Substitutions in a minibinder against a Turicibacter GNAT family acetyltransferase

How can a small helical protein cover a surface where oily and polar side chains lie close together? This site on a GNAT family acetyltransferase from Turicibacter presents tryptophan, valine, leucine and isoleucine beside carboxylates and amides. Burying the first group is generally favorable, whereas the second gives up its water at a cost unless it finds new partners. The structures and binding outcomes described here are computational predictions rather than measurements.

The target sequence is: MINKIIHCELAYSRCFSKEIKTVHGIRFTDSELLDMYDHNYTYLPKISTNIITQEVLDCFKTQDFCKLVSYEPPIDSIPNGEISLMGVYQFDWTEVLNLKDRDDLVIEVLKQIDTVADLIACDLAHDEQTLGYDFCVRRATRRKNVYLSNDGVDCYIAYYKGHPIGKCDLFIHDEIAKIEDFGVNPCYQHQGFGTAILKSMIETAIQQNCQLIYLVTDEEDTAKDMYQKLGFHKIAQRTDYFFKRP

The starting minibinder, 93 residues long, is: MNLSADEAIDILSSQESFKELREKFGEELVRQLRERADIIASKIRRLGFSSEEIDRLFDELEEALAAGDAFRALKAIIKIKKAYDRAVREARQ

Folding the sequences together gives this model.
């Protein structure tokens, strides 16, 4: 199970980032968006204080930050590092018929619509307050290039009465489906739109023979409570280690 | 039609581990999938809609149900439901 998740996570990262082998793992870099840490991190198949120290020093040769990702048990004592606990959650596909629909939504893949403005509108509505206008526009513009390719991640935009009100990414690799960048614009939240969007992603994954349908979310984020109510269950843990150069 | 079976599934799903429940209720899930398929088939027939794709999807569904393959049956039901929704939209244009 976890090896399938790791392979899918690495394949997802290859859609956005260049892969470089390091002494202890695999580094992903996106020189077009360095401040997107999910595009600029090192996967460590084995972790120890010594391995962390060596990889951080290597990262600091060329950048002022280092993000490390591990699926092994967390290391408690990490000097000068920030630890984030991420849960890997799998959807129980037998519950998809329990999810409520909204027949007043139109959900379109970006490749067919080719409207980056709707993507940017959704990103700003959800993230501008916390991440800033400039980053949201740069992120949407960078990720659009991947969404418009034939080999990449599919970005879906949900429309209510012609207005973009939410988005979700879907990545399918070897019959494994990753749900990513899910968001509903704030004024449309808590009205069943989010459930309808997720149901559409899950149904698309099932149609493509995906029985392993998952997402990764911060264990401290309240969004995991919503995912659990919908039929997602934690199956693994990912630990993110973040370091800034002093 | 759209309430009692869904409500029972909702209640059961909220109270139990999904892996153990899925194994114990596999036959019940297949039965409920058949009931939903019959409802969809009835609605398609009322529209007077017929297509080779929908007929093939119902054949696939019946094969999956006979084999007790809940995932394959669910996949077919989802495809049929999407074909039905498209037919309804086209009939209203």
């Amino acid at each position: 199970m976890i090896n399938k998740i790791i392979h899918c996570e690495l394949a997802y990262s290859r859609c956005f980032s260049k892969e470089i082998k390091t002494v202890h793992g695999i580094r992903f870099t996106d020189s077009e968006l360095l401040d997107m840490y999910d595009h600029n991190y090192t996967y460590l198949p084995k972790i120890s204080t010594n391995i962390i120290t060596q990889e951080v020093l290597d990262c600091f040769k060329t950048q002022d930050f280092c993000k490390l990702v591990s699926y092994e048990p967390p290391i408690d004592s990490i000097p000068n590092g920030e630890i984030s606990l991420m849960g890997v959650y799998q959807f129980d596909w037998t519950e998809v018929l329990n999810l409520k629909d909204r027949d007043d939504l139109v959900i379109e893949v970006l490749k067919q619509i080719d409207t980056v403005a709707d993507l940017i509108a959704c990103d700003l509505a959800h993230d501008e307050q916390t991440l800033g206008y400039d980053f949201c526009v740069r992120r949407a513009t960078r990720r659009k290039n991947v969404y418009l390719s034939n080999d990449g991640v599919d970005c879906y935009i949900a429309y209510y009465k012609g207005h973009p009100i939410g988005k979700c990414d879907l990545f399918i690799h070897d019959e494994i489906a990753k749900i990513e960048d899910f968001g509903v614009n704030p004024c449309y939240q808590h009205q069943g739109f989010g459930t309808a969007i997720l149901k559409s992603m899950i149904e698309t994954a099932i149609q493509q023979n995906c029985q392993l349908i998952y997402l990764v979310t911060d264990e401290e984020d309240t969004a995991k409570d919503m995912y659990q109510k919908l039929g997602f269950h934690k199956i693994a843990q990912r630990t993110d280690y973040f370091f800034k150069r002093p | 039609m759209n309430l009692s079976a869904d409500e029972a599934i909702d209640i059961l799903s909220s109270q139990e581990s999904f892996k153990e429940l899925r194994e114990k209720f596999g036959e019940e899930l297949v039965r409920q999938l058949r009931e939903r398929a019959d409802i969809i088939a009835s609605k398609i027939r009322r529209l007077g809609f017929s297509s080779e794709e929908i007929d093939r999807l119902f054949d696939e569904l019946e094969e999956a149900l006979a084999a007790g393959d809940a995932f394959r049956a669910l996949k077919a039901i989802i495809k049929i439901k999407k074909a039905y929704d498209r037919a309804v939209r086209e009939a209203r244009q």

Each design adds substitutions to the running best, which at first is the starting binder. Substitutions are always in the binder, and target residues are identified as such.

The first design is p.Arg36Leu + p.Ile78Gln + p.Lys79Ile. Arg36, in helix 3, rests against target Leu97. In helix 5, Ile78 lies against target Glu203, Ile206 and Gln207, and Lys79 also meets that glutamine. The design scores far below the starting binder and is dropped. The calculation cannot place it reliably on the target, so there are no new contacts to inspect. A polar amide at position 78 may be a poor neighbor for target Ile206, but any of the three changes could contribute.

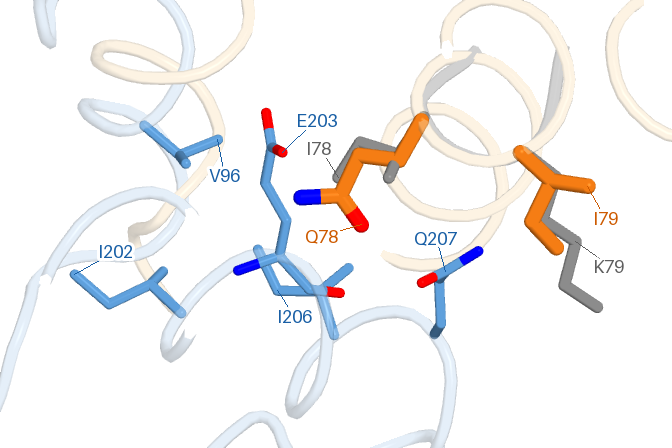
Binder p.Ile78Gln + p.Lys79Ile, laid onto the earlier pose near target Glu203, Ile206 and Gln207, with old side chains gray, new ones orange and target residues blue. Here and below, any dashes link polar atoms that lie close in one sampled model; a bond that most other predictions lack is treated as absent in the text.

Next comes p.Phe71Leu + p.Lys79Gln, both in helix 5. Phe71 nestles among target Trp93, Ile206, Asn209, Cys210 and Gln211, while Lys79 touches target Gln207. The pair is predicted to be severely damaging, and no dependable binding arrangement emerges. Leucine is hydrophobic, but it is smaller than phenylalanine and lacks the flat ring, so it may fail to span this patch. This design alone cannot separate the two substitutions.

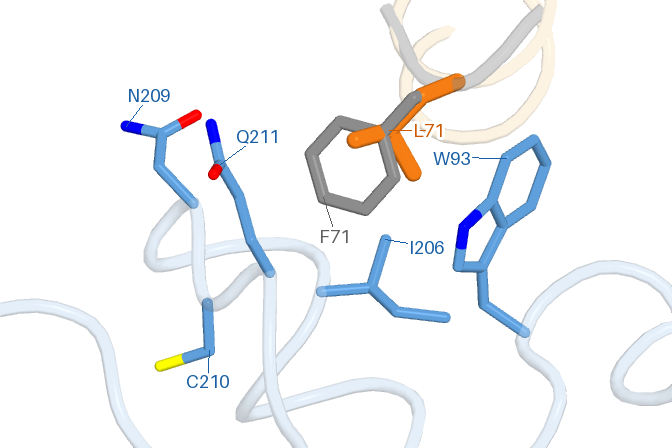
Binder p.Phe71Leu among target Trp93, Ile206, Asn209, Cys210 and Gln211.

The third design combines p.Ser13Thr + p.Ala70Asp + p.Phe71Leu + p.Lys79Arg. Ser13, in helix 1, has no steady partner on the target. Ala70 and Phe71 both touch target Trp93, and Lys79 touches target Gln207. Predicted affinity decreases sharply, and the binder's position is uncertain. Arginine preserves the charge at position 79, so the likelier causes are the lost ring or the new carboxylate beside the tryptophan.

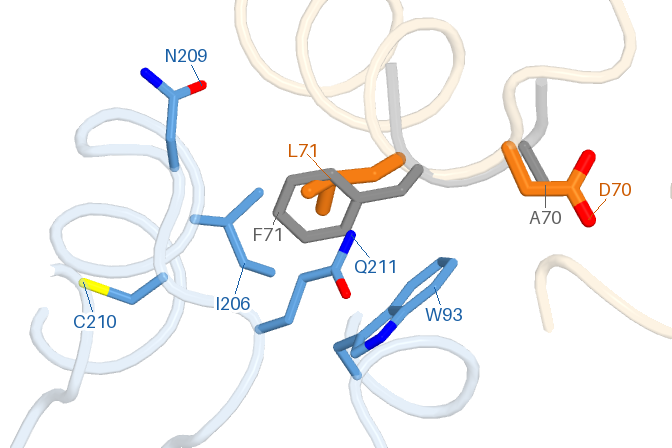
Binder p.Ala70Asp + p.Phe71Leu, with target Trp93, Ile206 and Asn209 to Gln211.

In p.Leu3Thr + p.Lys79Gln, one substitution replaces a loop leucine that makes no lasting target contact, and the other replaces the lysine alongside target Gln207. This design scores above the starting binder and becomes the running best. Gln79 still lies against target Gln207, and Thr3 stays out of the interface. A neutral amide may be easier to bury there than a charged amine, although no new hydrogen bond appears and neither change is tested alone. Gln79 is also present in the second design, which now points to p.Phe71Leu as the source of that loss.

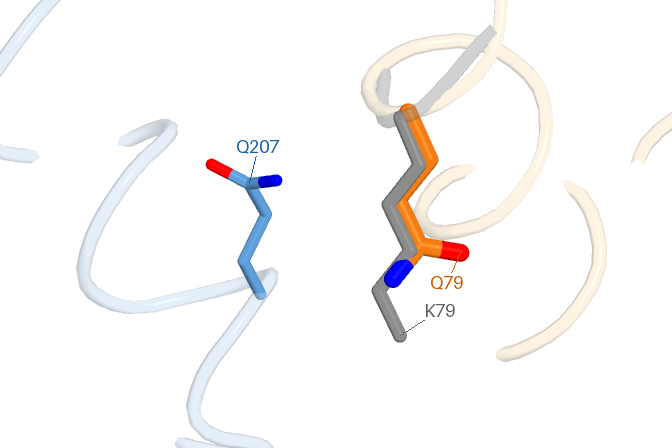
Binder p.Lys79Gln beside target Gln207.

With Thr3 and Gln79 carried forward, the fifth design adds p.Leu29Phe + p.Gln32Phe + p.Ala70Gln + p.Phe71Leu. In helix 3, Leu29 touches target Thr94, while Gln32 touches target Leu97 and hydrogen-bonds to target Asn98. Ala70 and Phe71 adjoin target Trp93. The calculation strongly disfavors the combination and finds no trustworthy placement for it. Phenylalanine cannot make a glutamine side chain's hydrogen bonds, and two bulky rings could crowd helix 3, but the change at position 71 might be enough by itself.

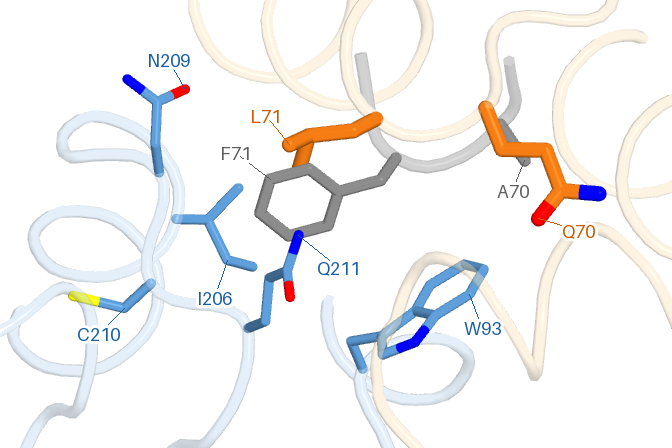
Binder p.Ala70Gln + p.Phe71Leu near target Trp93, Ile206 and Asn209 to Gln211.

The sixth design is p.Phe71Leu + p.Arg89Glu. Phe71 occupies its patch between target Trp93 and Ile206, whereas Arg89, late in helix 5, has no persistent target contact. The result falls far below the running best in the scoring, with no well-defined complex. Reversing a charge can act at a distance, but the simpler inference is that leucine is an inadequate replacement for the ring.

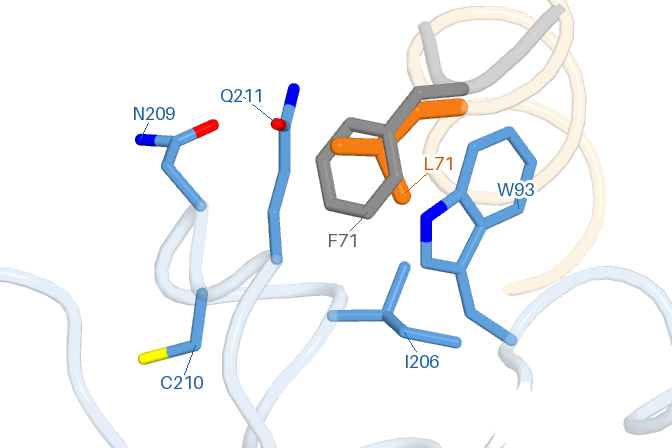
Binder p.Phe71Leu, with target Trp93, Ile206, Asn209, Cys210 and Gln211 around it.

Another pair in helix 5 follows, p.Phe71Ile + p.Lys82Arg. Phe71 contacts target Trp93, Ile206 and the loop from Asn209 to Gln211, and Lys82 leans on target Gln207 and hydrogen-bonds to it. There is a large decrease in predicted affinity, and the model does not settle on a binding mode. Isoleucine branches close to the backbone and probably cannot match the ring's reach. Arginine keeps lysine's charge, although its different geometry could also matter.

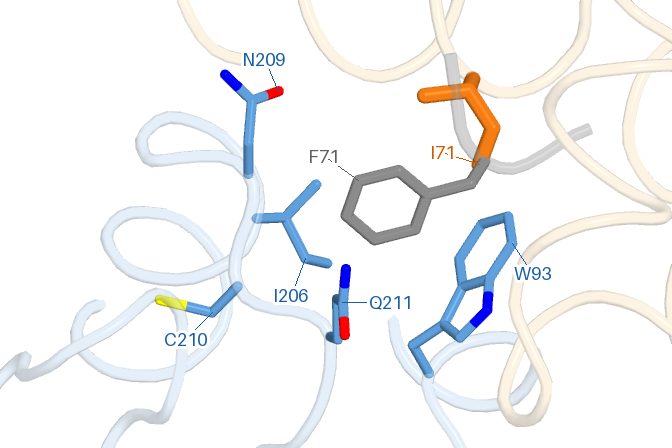
Binder p.Phe71Ile facing target Trp93, Ile206 and Asn209 to Gln211.

The eighth design, p.Leu29Ser + p.Phe71Met + p.Lys82Thr, alters the residues that meet target Thr94, the patch around target Trp93, and target Gln207, respectively. It is predicted to be highly damaging, and its orientation on the target is unresolved. Methionine is long and flexible but offers no aromatic face, while serine and threonine shorten two other contacting side chains. Surface may therefore be lost in several places at once.

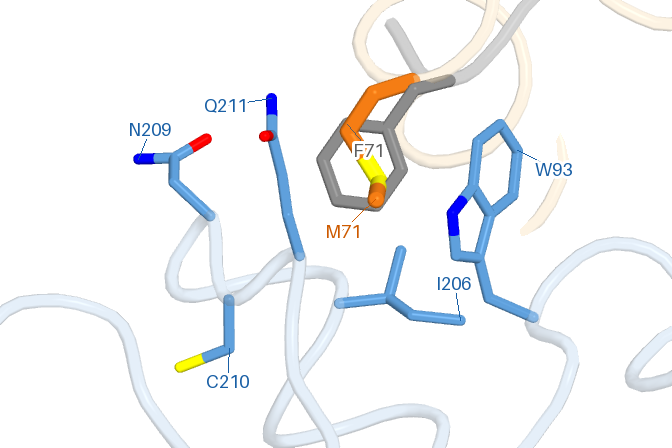
Binder p.Phe71Met among target Trp93, Ile206, Asn209, Cys210 and Gln211.

The ninth design is p.Asn2Lys + p.Glu16Gly + p.Ala37Arg + p.Ala70Asp. Asn2 in the opening loop, Glu16 in helix 2 and Ala37 in helix 3 have no steady target contacts, while Ala70 touches target Trp93. The calculation favors this design, and all four substitutions enter the running best.

The binder shifts on the target. Gly16 forms a backbone-to-backbone hydrogen bond with target Asn98, binder Phe18 comes against target Leu97, and Asp70 keeps the contact with target Trp93. In exchange, binder Leu29 leaves target Thr94, and binder Gln32 loses its hydrogen bond to target Asn98. Removing the glutamate side chain may let helix 2 approach more closely, though the gain belongs to the whole set. Aspartate is evidently acceptable at position 70 in this setting, which further implicates p.Phe71Leu in the third design.

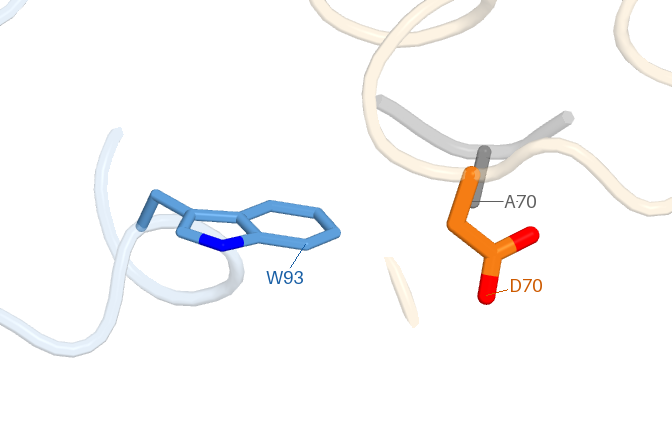
Binder p.Ala70Asp next to target Trp93.

On this background comes p.Ser17Asn + p.Phe18Tyr + p.Asp70Glu + p.Ile78Val. Ser17 grazes target Thr94, Glu95 and Asn98. Phe18 touches target Leu97 and shares a backbone hydrogen bond with target Thr94. Asp70 meets target Trp93, and Ile78 meets target Glu203, Ile206 and Gln207. The design scores below the running best. Neither Asn17 nor Tyr18 holds a steady contact, Glu70 remains against the tryptophan, and Val78 no longer reaches target Ile206. Both the loosening of helix 2 and valine's shorter side chain plausibly reduce hydrophobic burial.

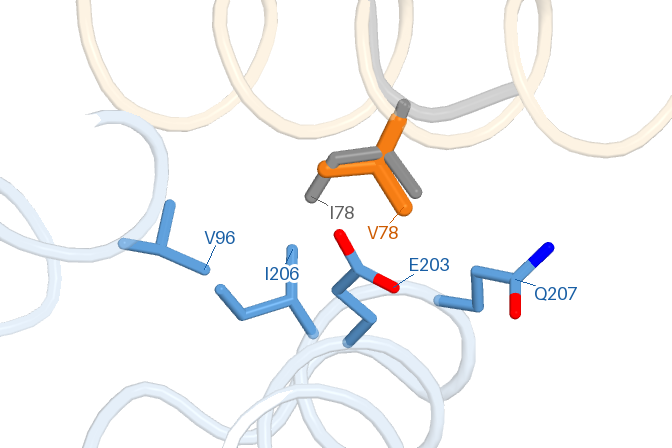
Binder p.Ile78Val with target Val96, Glu203, Ile206 and Gln207.

The eleventh design is p.Ser17Ala + p.Lys75Ile + p.Gln79Val. Ser17 lightly contacts target Thr94, Glu95 and Asn98. Lys75, in helix 5, lies along target Gln207 and hydrogen-bonds to target Asn209, while Gln79 now only brushes target Gln207. Predicted affinity decreases greatly, and no reliable complex is obtained. All three replacements are nonpolar, and isoleucine cannot supply lysine's side-chain hydrogen bond, so the target's amides may be left without suitable partners.

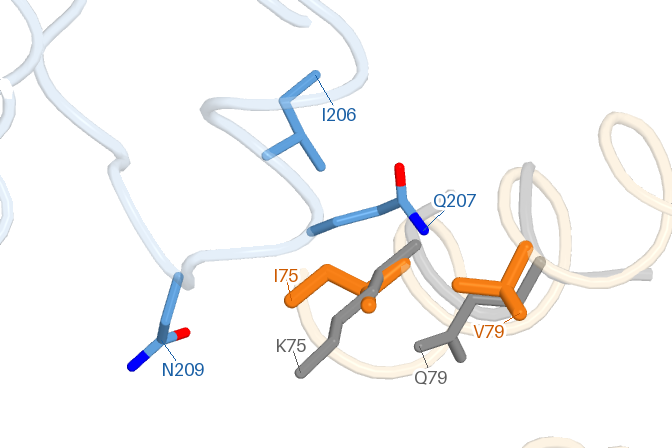
Binder p.Lys75Ile + p.Gln79Val near target Ile206, Gln207 and Asn209.

The twelfth design, p.Gln32Lys + p.Arg36Leu + p.Gln93Arg, changes two residues in helix 3 and the binder's C-terminal residue. None has a steady target contact in the running best. The set is predicted to be advantageous, and all three substitutions are carried forward. The new residues also make no steady contacts, so the interface does not explain the gain. Notice that p.Arg36Leu also appears in the first design, where it replaces a residue touching target Leu97. A substitution has to be judged together with its companions and its background.

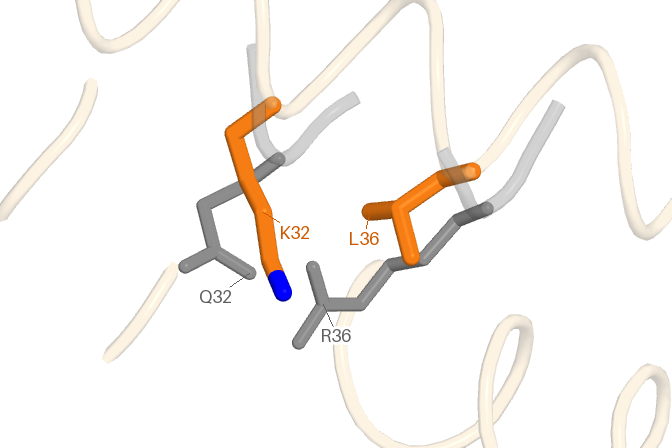
Binder p.Gln32Lys + p.Arg36Leu, with no target residue near enough to be drawn.

Next is p.Phe71Ile + p.Lys81Ile. Phe71 still spans target Trp93, Ile206 and Asn209 to Gln211, and Lys81, in helix 5, makes marginal contact with target Asp101. This design scores far below the running best, but its modelled complex can be inspected. Ile71 retains target Trp93 and Gln211 while losing target Ile206, Asn209 and Cys210, and Ile81 just grazes target Leu97. Elsewhere, binder Phe18 gains contacts with target Trp93 and Thr94, and binder Ile77 with target Leu97. Binder Gln15, however, loses its hydrogen bond to the backbone of target Thr94 and its contacts with target Leu97 and Asn98. The smaller footprint at position 71 supports the idea that the ring bridges the patch, though removing a positive charge near target Asp101 may add to the cost.

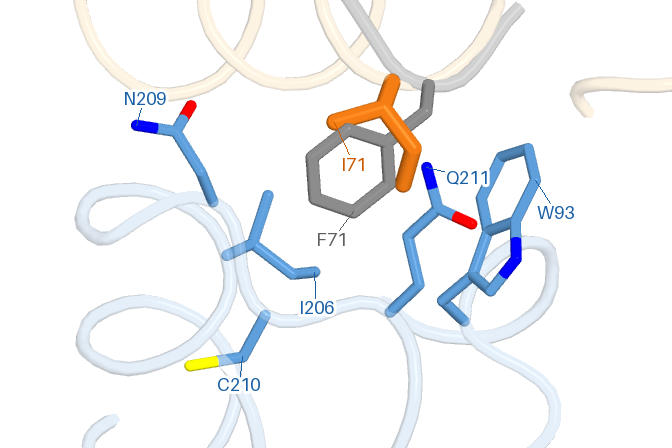
Binder p.Phe71Ile, shown with target Trp93, Ile206, Asn209, Cys210 and Gln211.

In p.Thr3Leu + p.Ser17Phe + p.Lys19Leu, position 3 returns to leucine and two residues of helix 2 become hydrophobic. None of the outgoing residues consistently touches the target. The substitutions are predicted to be tolerated, with about the same score, and the running best stays as it is. The new side chains find no steady partners, so they probably bury little at the interface. The result also hints, without proof, that Gln79 matters more than Thr3 in the fourth design.

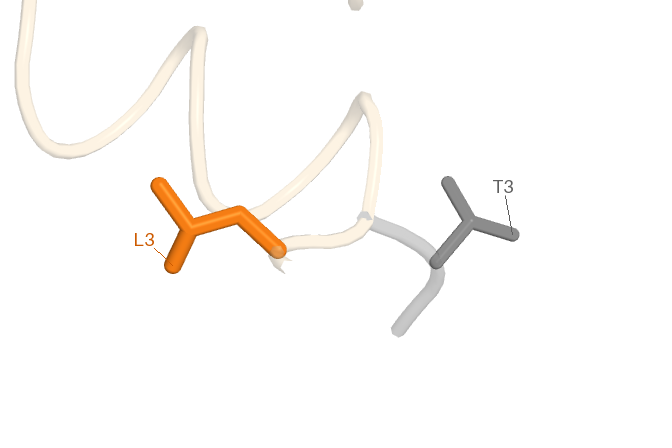
Binder p.Thr3Leu, with the old binder laid onto the new pose and no target residue close enough to be drawn.

The fifteenth design is p.Phe71Leu + p.Lys75Arg + p.Ile78Val. Phe71 covers the patch around target Trp93, Lys75 touches target Gln207 and hydrogen-bonds to target Asn209, and Ile78 rests on target Glu203, Ile206 and Gln207. It is heavily disfavored by the calculation, which yields no credible binding geometry. Each substitution looks conservative, yet two of them shrink side chains that meet target Ile206, and the third may disturb a hydrogen bond.

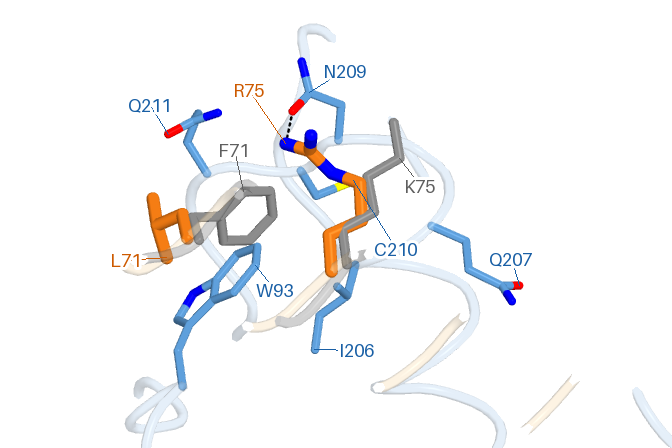
Binder p.Phe71Leu + p.Lys75Arg with target Trp93, Ile206, Gln207 and Asn209 to Gln211.

The best design overall is the twelfth, which scores far above the starting binder and has a confidently predicted interface. Relative to the start, it carries p.Asn2Lys + p.Leu3Thr + p.Glu16Gly + p.Gln32Lys + p.Arg36Leu + p.Ala37Arg + p.Ala70Asp + p.Lys79Gln + p.Gln93Arg.

Its sequence is: MKTSADEAIDILSSQGSFKELREKFGEELVRKLRELRDIIASKIRRLGFSSEEIDRLFDELEEALAAGDDFRALKAIIQIKKAYDRAVREARR

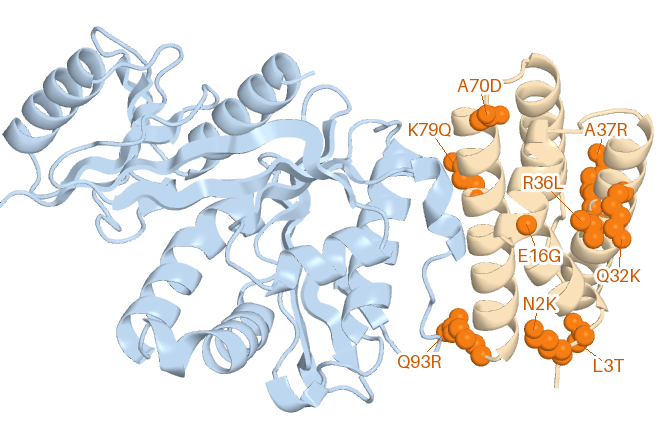
The whole final complex, with the target pale blue, the binder pale orange and side chains that differ from the start as orange spheres.

For this target, the predictions favor a binder whose helix 5 presents a hydrophobic center with polar edges. The clearest preference is phenylalanine at position 71: every design with leucine, isoleucine or methionine there scores far lower, although each also carries other changes. Binder Leu74, which is never varied, covers target Trp93, Val96 and Leu97, and binder Ile78 reaches target Ile206 where valine does not. At the edges, the favored design has Lys75 hydrogen-bonded to target Asn209, Gln79 against target Gln207, Lys82 in a salt bridge with target Glu203, and Asp70 beside target Trp93.

Helix 2 supplies a second foothold, with binder Gln15 hydrogen-bonded to the backbone of target Thr94 and binder Phe18 against target Leu97, perhaps helped by glycine at position 16. The predictions argue against giving up the ring at position 71 and, less directly, against a shorter or polar residue at 78 or nonpolar branched residues at 75 and 79.